# Fitting a minibinder to a DUF192 domain

A loop tryptophan is the landmark of this site on a DUF192 domain-containing protein from Paraburkholderia. Near it lie an exposed strand edge, two phenylalanines and several arginines. The binder is an 81-residue miniprotein with three helices and one strand. All structures and binding outcomes here come from computation, not measurement.

Target: MRARLVHRGEPTRIVVEVADKAIERMRGLLGRSRLDDDRALWLEPCNAVHTFGMRFPIDVVFIDRRGSVLSIHRNVARGRVLFCWRARAVLELCADAAQALRIEVGGKLVWRALT

Starting binder and first baseline: EEEEEEEEEELANFEINFSLDKGDKRKFVKKLAEAISRAAKLAARARGKSKEDREMLIRGYEQLVEILAAALEMIEEAEEQ

Modelled complex:
């Protein structure tokens, strides 16, 4: 499902693919040489991710059930496992996008479905 | 009591690096197995948590097991080559 990423109540230029199956979501990135800087993956429900076999670094953002940012992991290389048990969603962006959007711990991230 | 809360906090957020260097594979699997064991203990002790929080602890355990399986498959494929 495609959606507009909303940060602190303001729509961003980012279109997220919202997915609820962690294995299929991770497979969606494994075959790519890059992720477009206006696209992202929103994994929900999710509190663990891995980057095995990834060809490019990504930013990983853990988000709680209220949409609050719990942690931000920048330029995550391949071969990592990240876990945040309080997280209910994970946002995966191209590297440096979290900084460009000024995403901060305690900020609010949600999405709005595209009609 | 406080020790249980500290164990919960230690599991709450972690990052495990998996390098393609052969020495790191064994350490990575050991660390991931330890994290899975902690997740299982937390899920078993989740009486004071909401239904939703209990479900996410169980999901975290399941996701970590799936990640371990994926890592072992990658190791086996690399060793066959």
């Amino acid at each position: 499902m495609r959606a507009r990423l909303v940060h602190r109540g303001e729509p961003t230029r980012i279109v997220v693919e919202v997915a609820d199956k962690a294995i299929e979501r991770m497979r969606g990135l494994l075959g790519r040489s890059r992720l477009d800087d206006d696209r992202a993956l929103w994994l929900e429900p999710c509190n663990a991710v891995h980057t095995f076999g990834m060809r490019f670094p990504i930013d990983v953002v853990f988000i709680d059930r209220r949409g609050s940012v719990l942690s931000i992991h920048r330029n995550v290389a391949r071969g990592r496992v990240l876990f945040c048990w309080r997280a209910r969603a994970v946002l995966e962006l191209c590297a440096d996008a979290a900084q460009a959007l000024r995403i901060e711990v305690g900020g609010k991230l949600v999405w709005r479905a595209l009609t | 009591e406080e020790e249980e809360e500290e164990e919960e906090e230690e599991l709450a957020n972690f990052e495990i690096n998996f390098s393609l260097d052969k020495g790191d594979k064994r350490k990575f699997v050991k660390k991931l197995a330890e994290a899975i064991s902690r997740a299982a203990k937390l899920a078993a002790r989740a009486r004071g948590k909401s239904k939703e929080d209990r479900e996410m602890l169980i999901r975290g355990y399941e996701q970590l097991v799936e990640i371990l399986a994926a890592a072992l498959e990658m190791i086996e494929e690399a060793e066959e080559q």

## Mutant 1

With F14W, L20S and F28W, predicted binding is weaker. In the baseline, binder Phe14 hydrogen-bonds backbone to backbone with target Phe83 and rests against it. Binder Phe28 touches target Phe52 and Val81, while Leu20 has no steady partner. Two larger rings may crowd the interface, but the mutant cannot be placed reliably enough to tell.

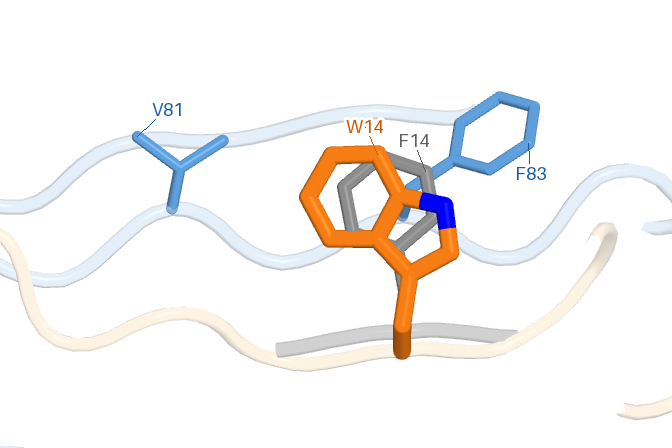
F14W near target Val81 and Phe83, with the old side chain gray, the new one orange and target residues blue. In every panel, a dashed line is a polar contact in that particular model; the text follows the consensus of the predictions, so the two can differ.

## Mutant 2

E15R, Q63I and A71V are expected to reduce affinity. Binder Glu15 normally forms a salt bridge with target Arg80, and Gln63 hydrogen-bonds to the backbone of target Asn47 and Ala48. Arginine reverses the charge, isoleucine has no polar side-chain group, and valine adds bulk where binder Ala71 meets target Phe52. Any of these could matter, and the pose is uncertain.

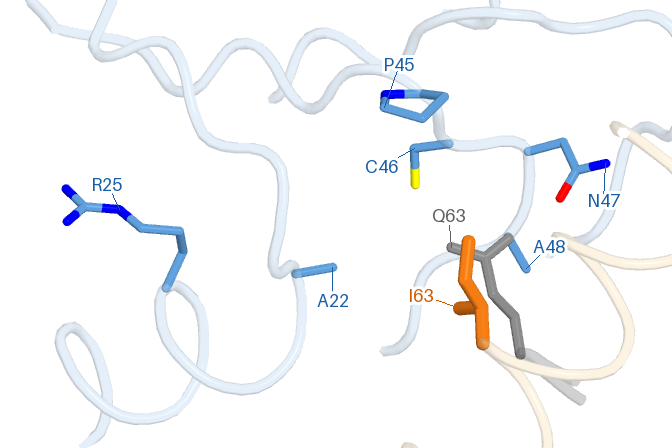
Q63I beside target Pro45, Cys46, Asn47 and Ala48.

## Mutant 3

The mutant carrying N13Y, L20Q and L32I scores below the baseline. Binder Asn13 starts against target Cys84, Leu32 only grazes target Val81, and Leu20 makes no lasting contact. No trustworthy pose emerges, and these modest contacts do not explain the loss.

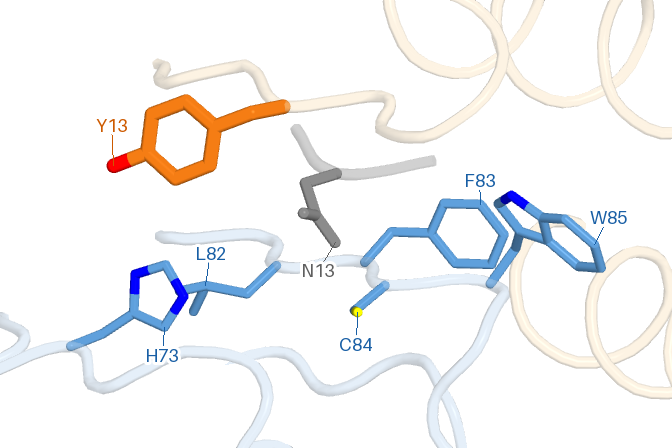
N13Y laid onto the baseline pose, near target His73, Phe83, Cys84 and Trp85.

## Mutant 4

For N17D, A35L and A70V, the predicted effect is positive. On the binder's strand, Asp17 turns a hydrogen bond with target Arg80 into a salt bridge. Binder Val70 offers target Phe52 more nonpolar surface than alanine, while Leu35 has no steady target contact. These changes may together outweigh the lost salt bridge from binder Asp53 to target Arg65. All three join the baseline.

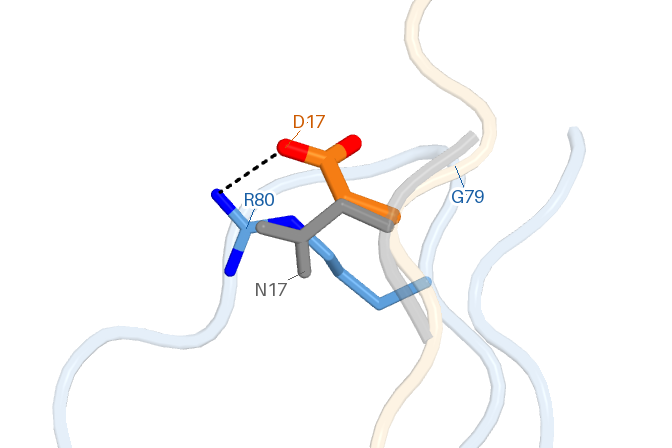
N17D with target Gly79 and Arg80.

## Mutant 5

F14V with M56N is expected to be a stronger binder. Binder Val14, well suited to a strand, keeps both the backbone pairing and the contact with target Phe83. In the binder's third helix, Asn56 retains methionine's backbone hydrogen bond to target Asn47, but trades contact with target Arg88 for contact with Trp85 and a hydrogen bond to the Arg86 backbone.

Binder Glu8 and Leu11 also gain backbone hydrogen bonds to target Trp85, as does binder Gly60 to target Asn47. The pair may let the binder settle more closely against these loops, and both mutations are kept.

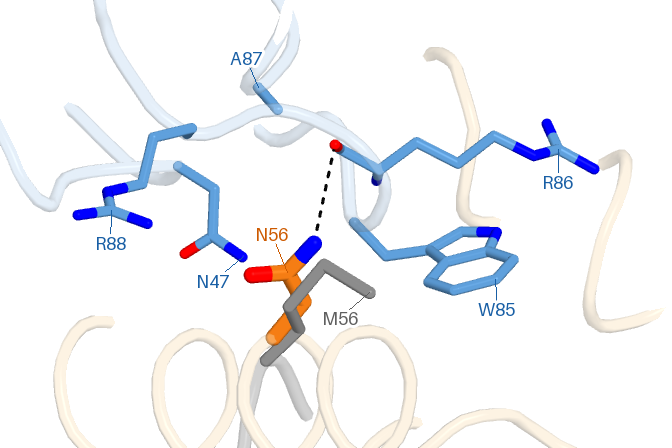
M56N among target Asn47, Trp85, Arg86 and Arg88.

## Mutant 6

D17N, R26E and N56L leave predicted binding about the same, so the baseline stands. Binder Asn17 returns to a hydrogen bond with target Arg80. Binder Leu56 leans on target Arg86 instead of bonding to its backbone, and position 26 stays clear of the target. Neither the salt bridge nor the Asn56 side-chain bond looks essential, although compensation is possible.

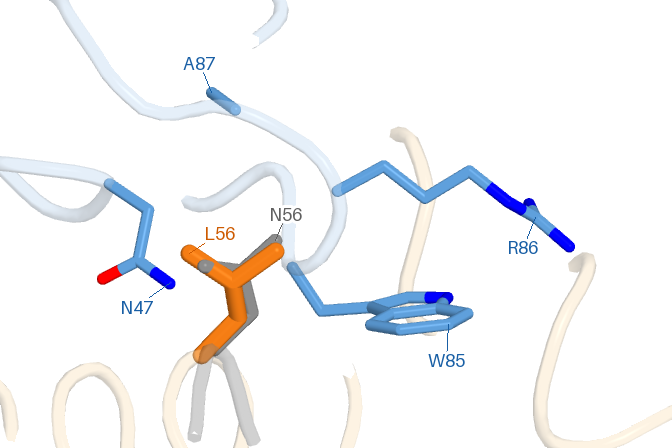
N56L with target Asn47, Trp85 and Arg86.

## Mutant 7

V14I with D17S has essentially no predicted effect and is not adopted. Binder Ile14 keeps the backbone pairing with target Phe83 but loses the packing. Binder Ser17 still touches target Arg80 without a salt bridge, which again suggests the charge is optional.

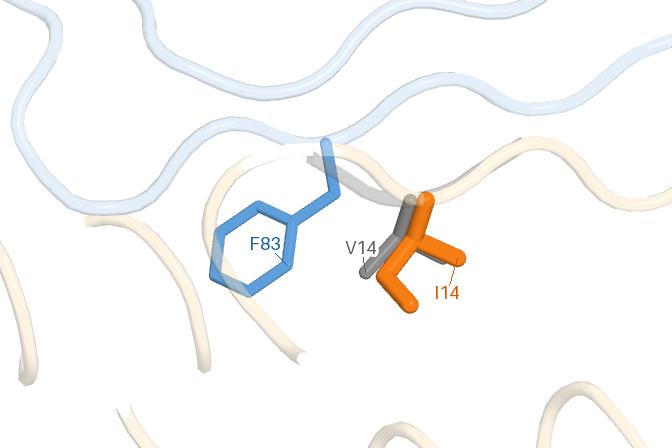
V14I next to target Phe83.

## Mutant 8

I16A and I67Q are expected to reduce affinity sharply. Binder Ile16 pairs its backbone with target Val81, and alanine is a poorer strand former. Binder Ile67, in the third helix, nestles among target Ala48, Val49, His50, Phe52 and Val81, a largely nonpolar patch ill suited to an amide. Both explanations are inferences, since the mutant has no dependable pose.

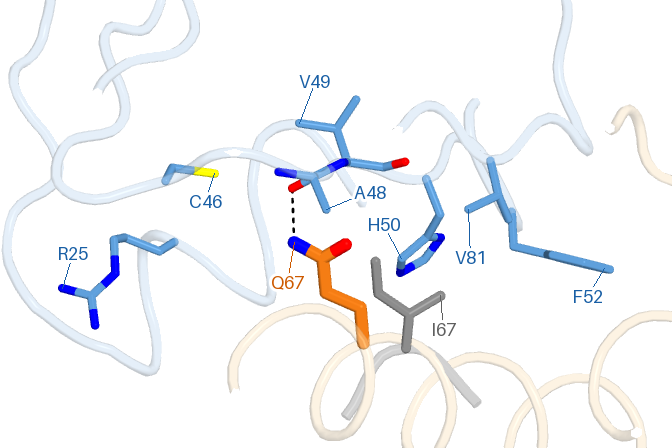
I67Q amid target Ala48, Val49, His50, Phe52 and Val81.

## Mutant 9

With K22P and A71G, predicted binding is much stronger, and this becomes the baseline. Binder loop position 22 has no steady target contact before or after, and Gly71 only brushes target Phe52, where alanine sat against it. Binder Phe18 shifts from target Gly79 to Val81, which binder Phe28 leaves, and binder Ala39 reaches target Phe83. Proline may stiffen the loop and glycine may make room for Phe52, but their contributions cannot be separated.

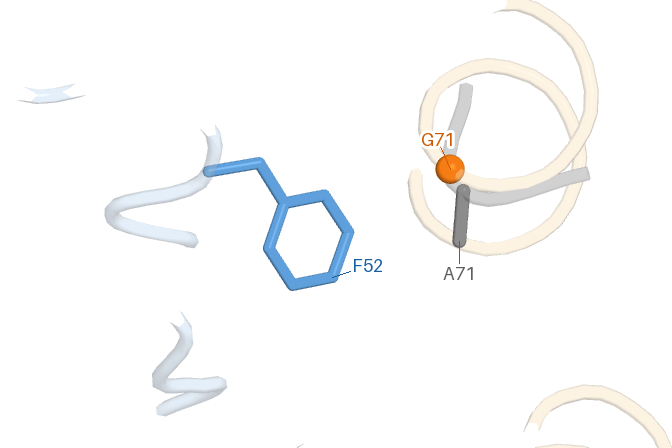
A71G facing target Phe52.

## Mutant 10

L11I with L20F scores far below the baseline. In the binder's first helix, Ile11 touches target Phe83 and Trp85 but loses leucine's backbone hydrogen bond to Trp85. Binder Leu20 by now contacts target Phe52, and phenylalanine extends that reach to Gly79. Further contacts appear elsewhere, so the lost bond, or the awkwardness of a beta-branched residue in a helix, may outweigh them.

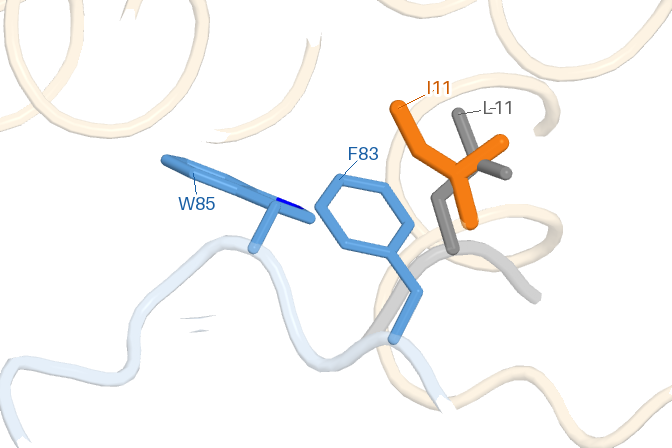
L11I with target Phe83 and Trp85.

## Mutant 11

The predicted effect of D17M and D53N is strongly negative. Binder Met17 stays against target Arg80 without the salt bridge, and binder position 53 keeps touching target Trp85. Asparagine and serine were tolerated at 17, so that bridge alone is an unlikely cause. Removing two negative charges near an arginine-rich surface might matter, but the contacts leave the size of the drop unexplained.

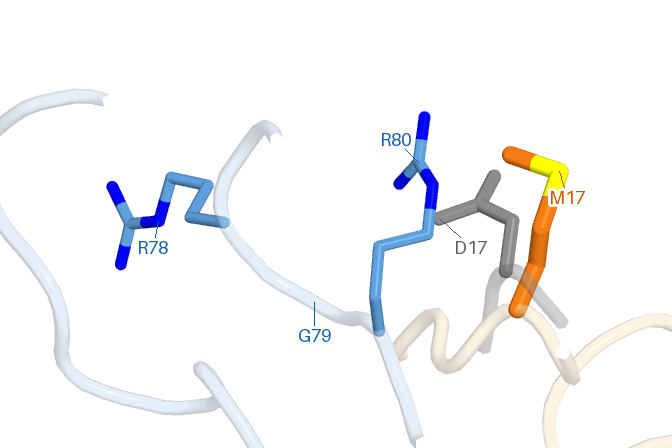
D17M near target Arg78, Gly79 and Arg80.

## Mutant 12

N56E with I67M is expected to be a much weaker binder. Glutamate puts a charge where binder Asn56 bonds to the backbone of target Arg86. Methionine remains nonpolar but lacks the branched shape that binder Ile67 presents to the patch around target Val49 and Phe52. Shape may therefore matter here, though the pose is unresolved and either mutation could be responsible.

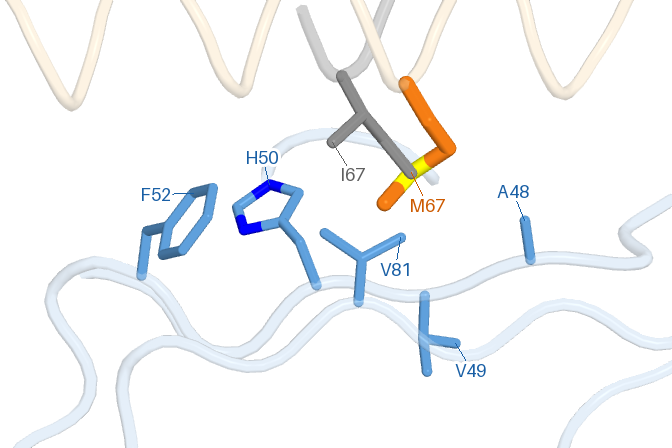
I67M with target Ala48, Val49, His50, Phe52 and Val81.

## Mutant 13

For L11V and V14W, predicted binding is far weaker. Binder Val11 gives up target Phe83 and the backbone bond to Trp85, which it now hardly reaches. Binder Trp14 touches target Phe83 but no longer pairs with its backbone. The bonds from binder Glu8 to target Trp85 and binder Ile16 to target Val81 also disappear, suggesting that this edge of the interface peels away.

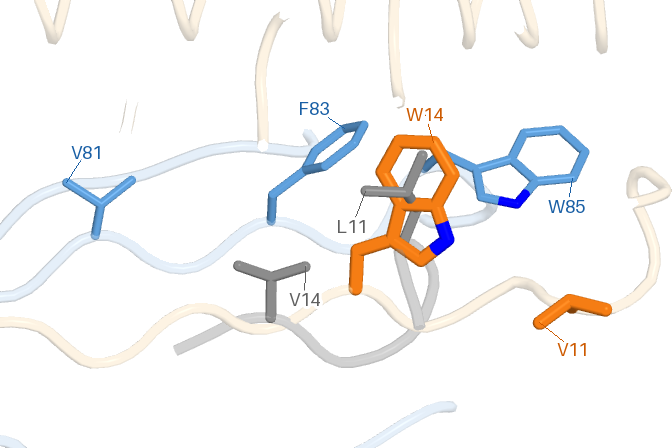
V14W and L11V beside target Val81, Phe83 and Trp85.

## Mutant 14

L20V and L57Y are expected to reduce affinity greatly. The shorter binder Val20 loses target Phe52, while binder Tyr57 lies against target Trp85 as leucine did. The lost contact is the visible cost, though tyrosine's bulk may also strain the fit.

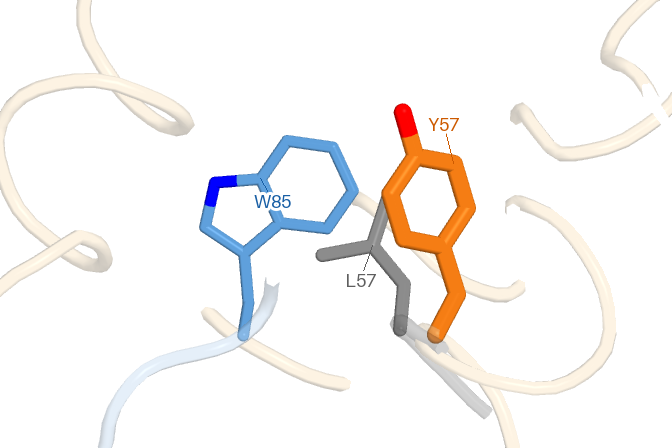
L57Y against target Trp85.

## Mutant 15

K25H with M74V scores below the baseline. Binder position 25 has no steady target partner either way. In the third helix, Val74 only skims target Phe52, which methionine contacted fully, so reduced reach is a plausible cause.

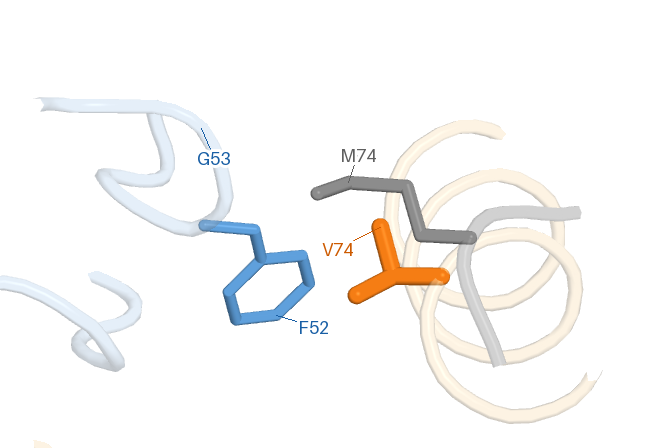
M74V near target Phe52 and Gly53.

## Mutant 16

With L64I and E66D, the predicted effect is large and negative. Binder Ile64 keeps target Phe83 but loses Ala48, and neither acid at binder position 66 holds a target contact. Binder Leu11 also loses target Phe83 and its backbone bond to Trp85, and binder Asn13 its hydrogen bond to target His73. Both replacements are poorer helix formers, so a small distortion may spread across the interface.

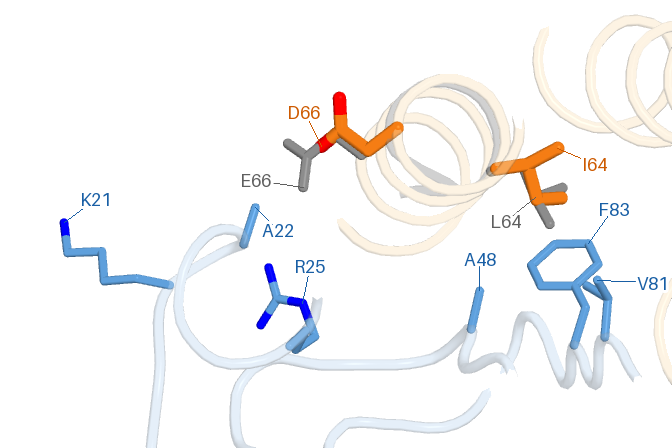
L64I and E66D with target Arg25, Ala48, Val81 and Phe83.

## The resulting design

The best design is mutant 9, carrying F14V, N17D, K22P, A35L, M56N, A70V and A71G. Its interface is modelled confidently, and its predicted binding is far stronger than that of the starting binder.

Final binder: EEEEEEEEEELANVEIDFSLDPGDKRKFVKKLAELISRAAKLAARARGKSKEDRENLIRGYEQLVEILAVGLEMIEEAEEQ

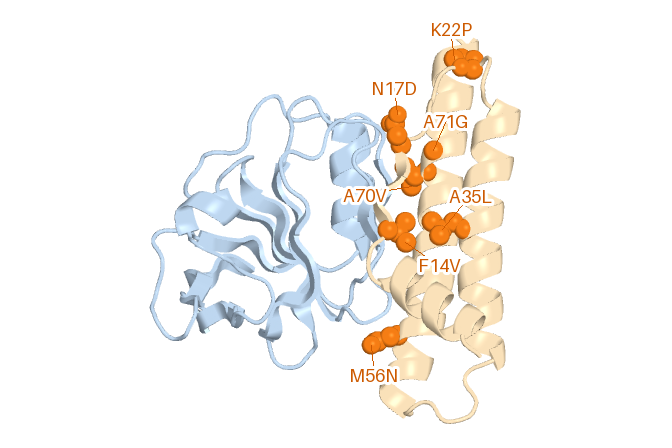
The final complex, with the target pale blue, the binder pale orange and side chains that differ from the start as orange spheres.

## What the target wants

Because mutations came in groups, these preferences are inferences. The predictions favor a binder strand that pairs through positions 14, 16 and 18 with target Phe83, Val81 and Gly79, with valine or isoleucine at 14 and isoleucine retained at 16. Opposite target Arg80, binder position 17 accepts a small polar residue, charged or not.

They also favor nonpolar side chains of particular shapes on the binder: Ile67 in the patch around target Val49, Leu11 and Leu64 at target Phe83, Leu57 at target Trp85, and Leu20 and Met74 at target Phe52. Binder Gly71 near that last ring is favored together with Pro22. Binder Gln63 supplies hydrogen bonds to the backbone of target Pro45, Asn47 and Ala48, while position 56 takes asparagine or leucine.

The predictions argue against tryptophan at binder position 14, replacing Ile67, beta-branched residues at 11, 64 or 74, and removing the negative charges at 17 and 53 together. Added bulk is not favored for its own sake, least of all when it comes at the cost of backbone pairing.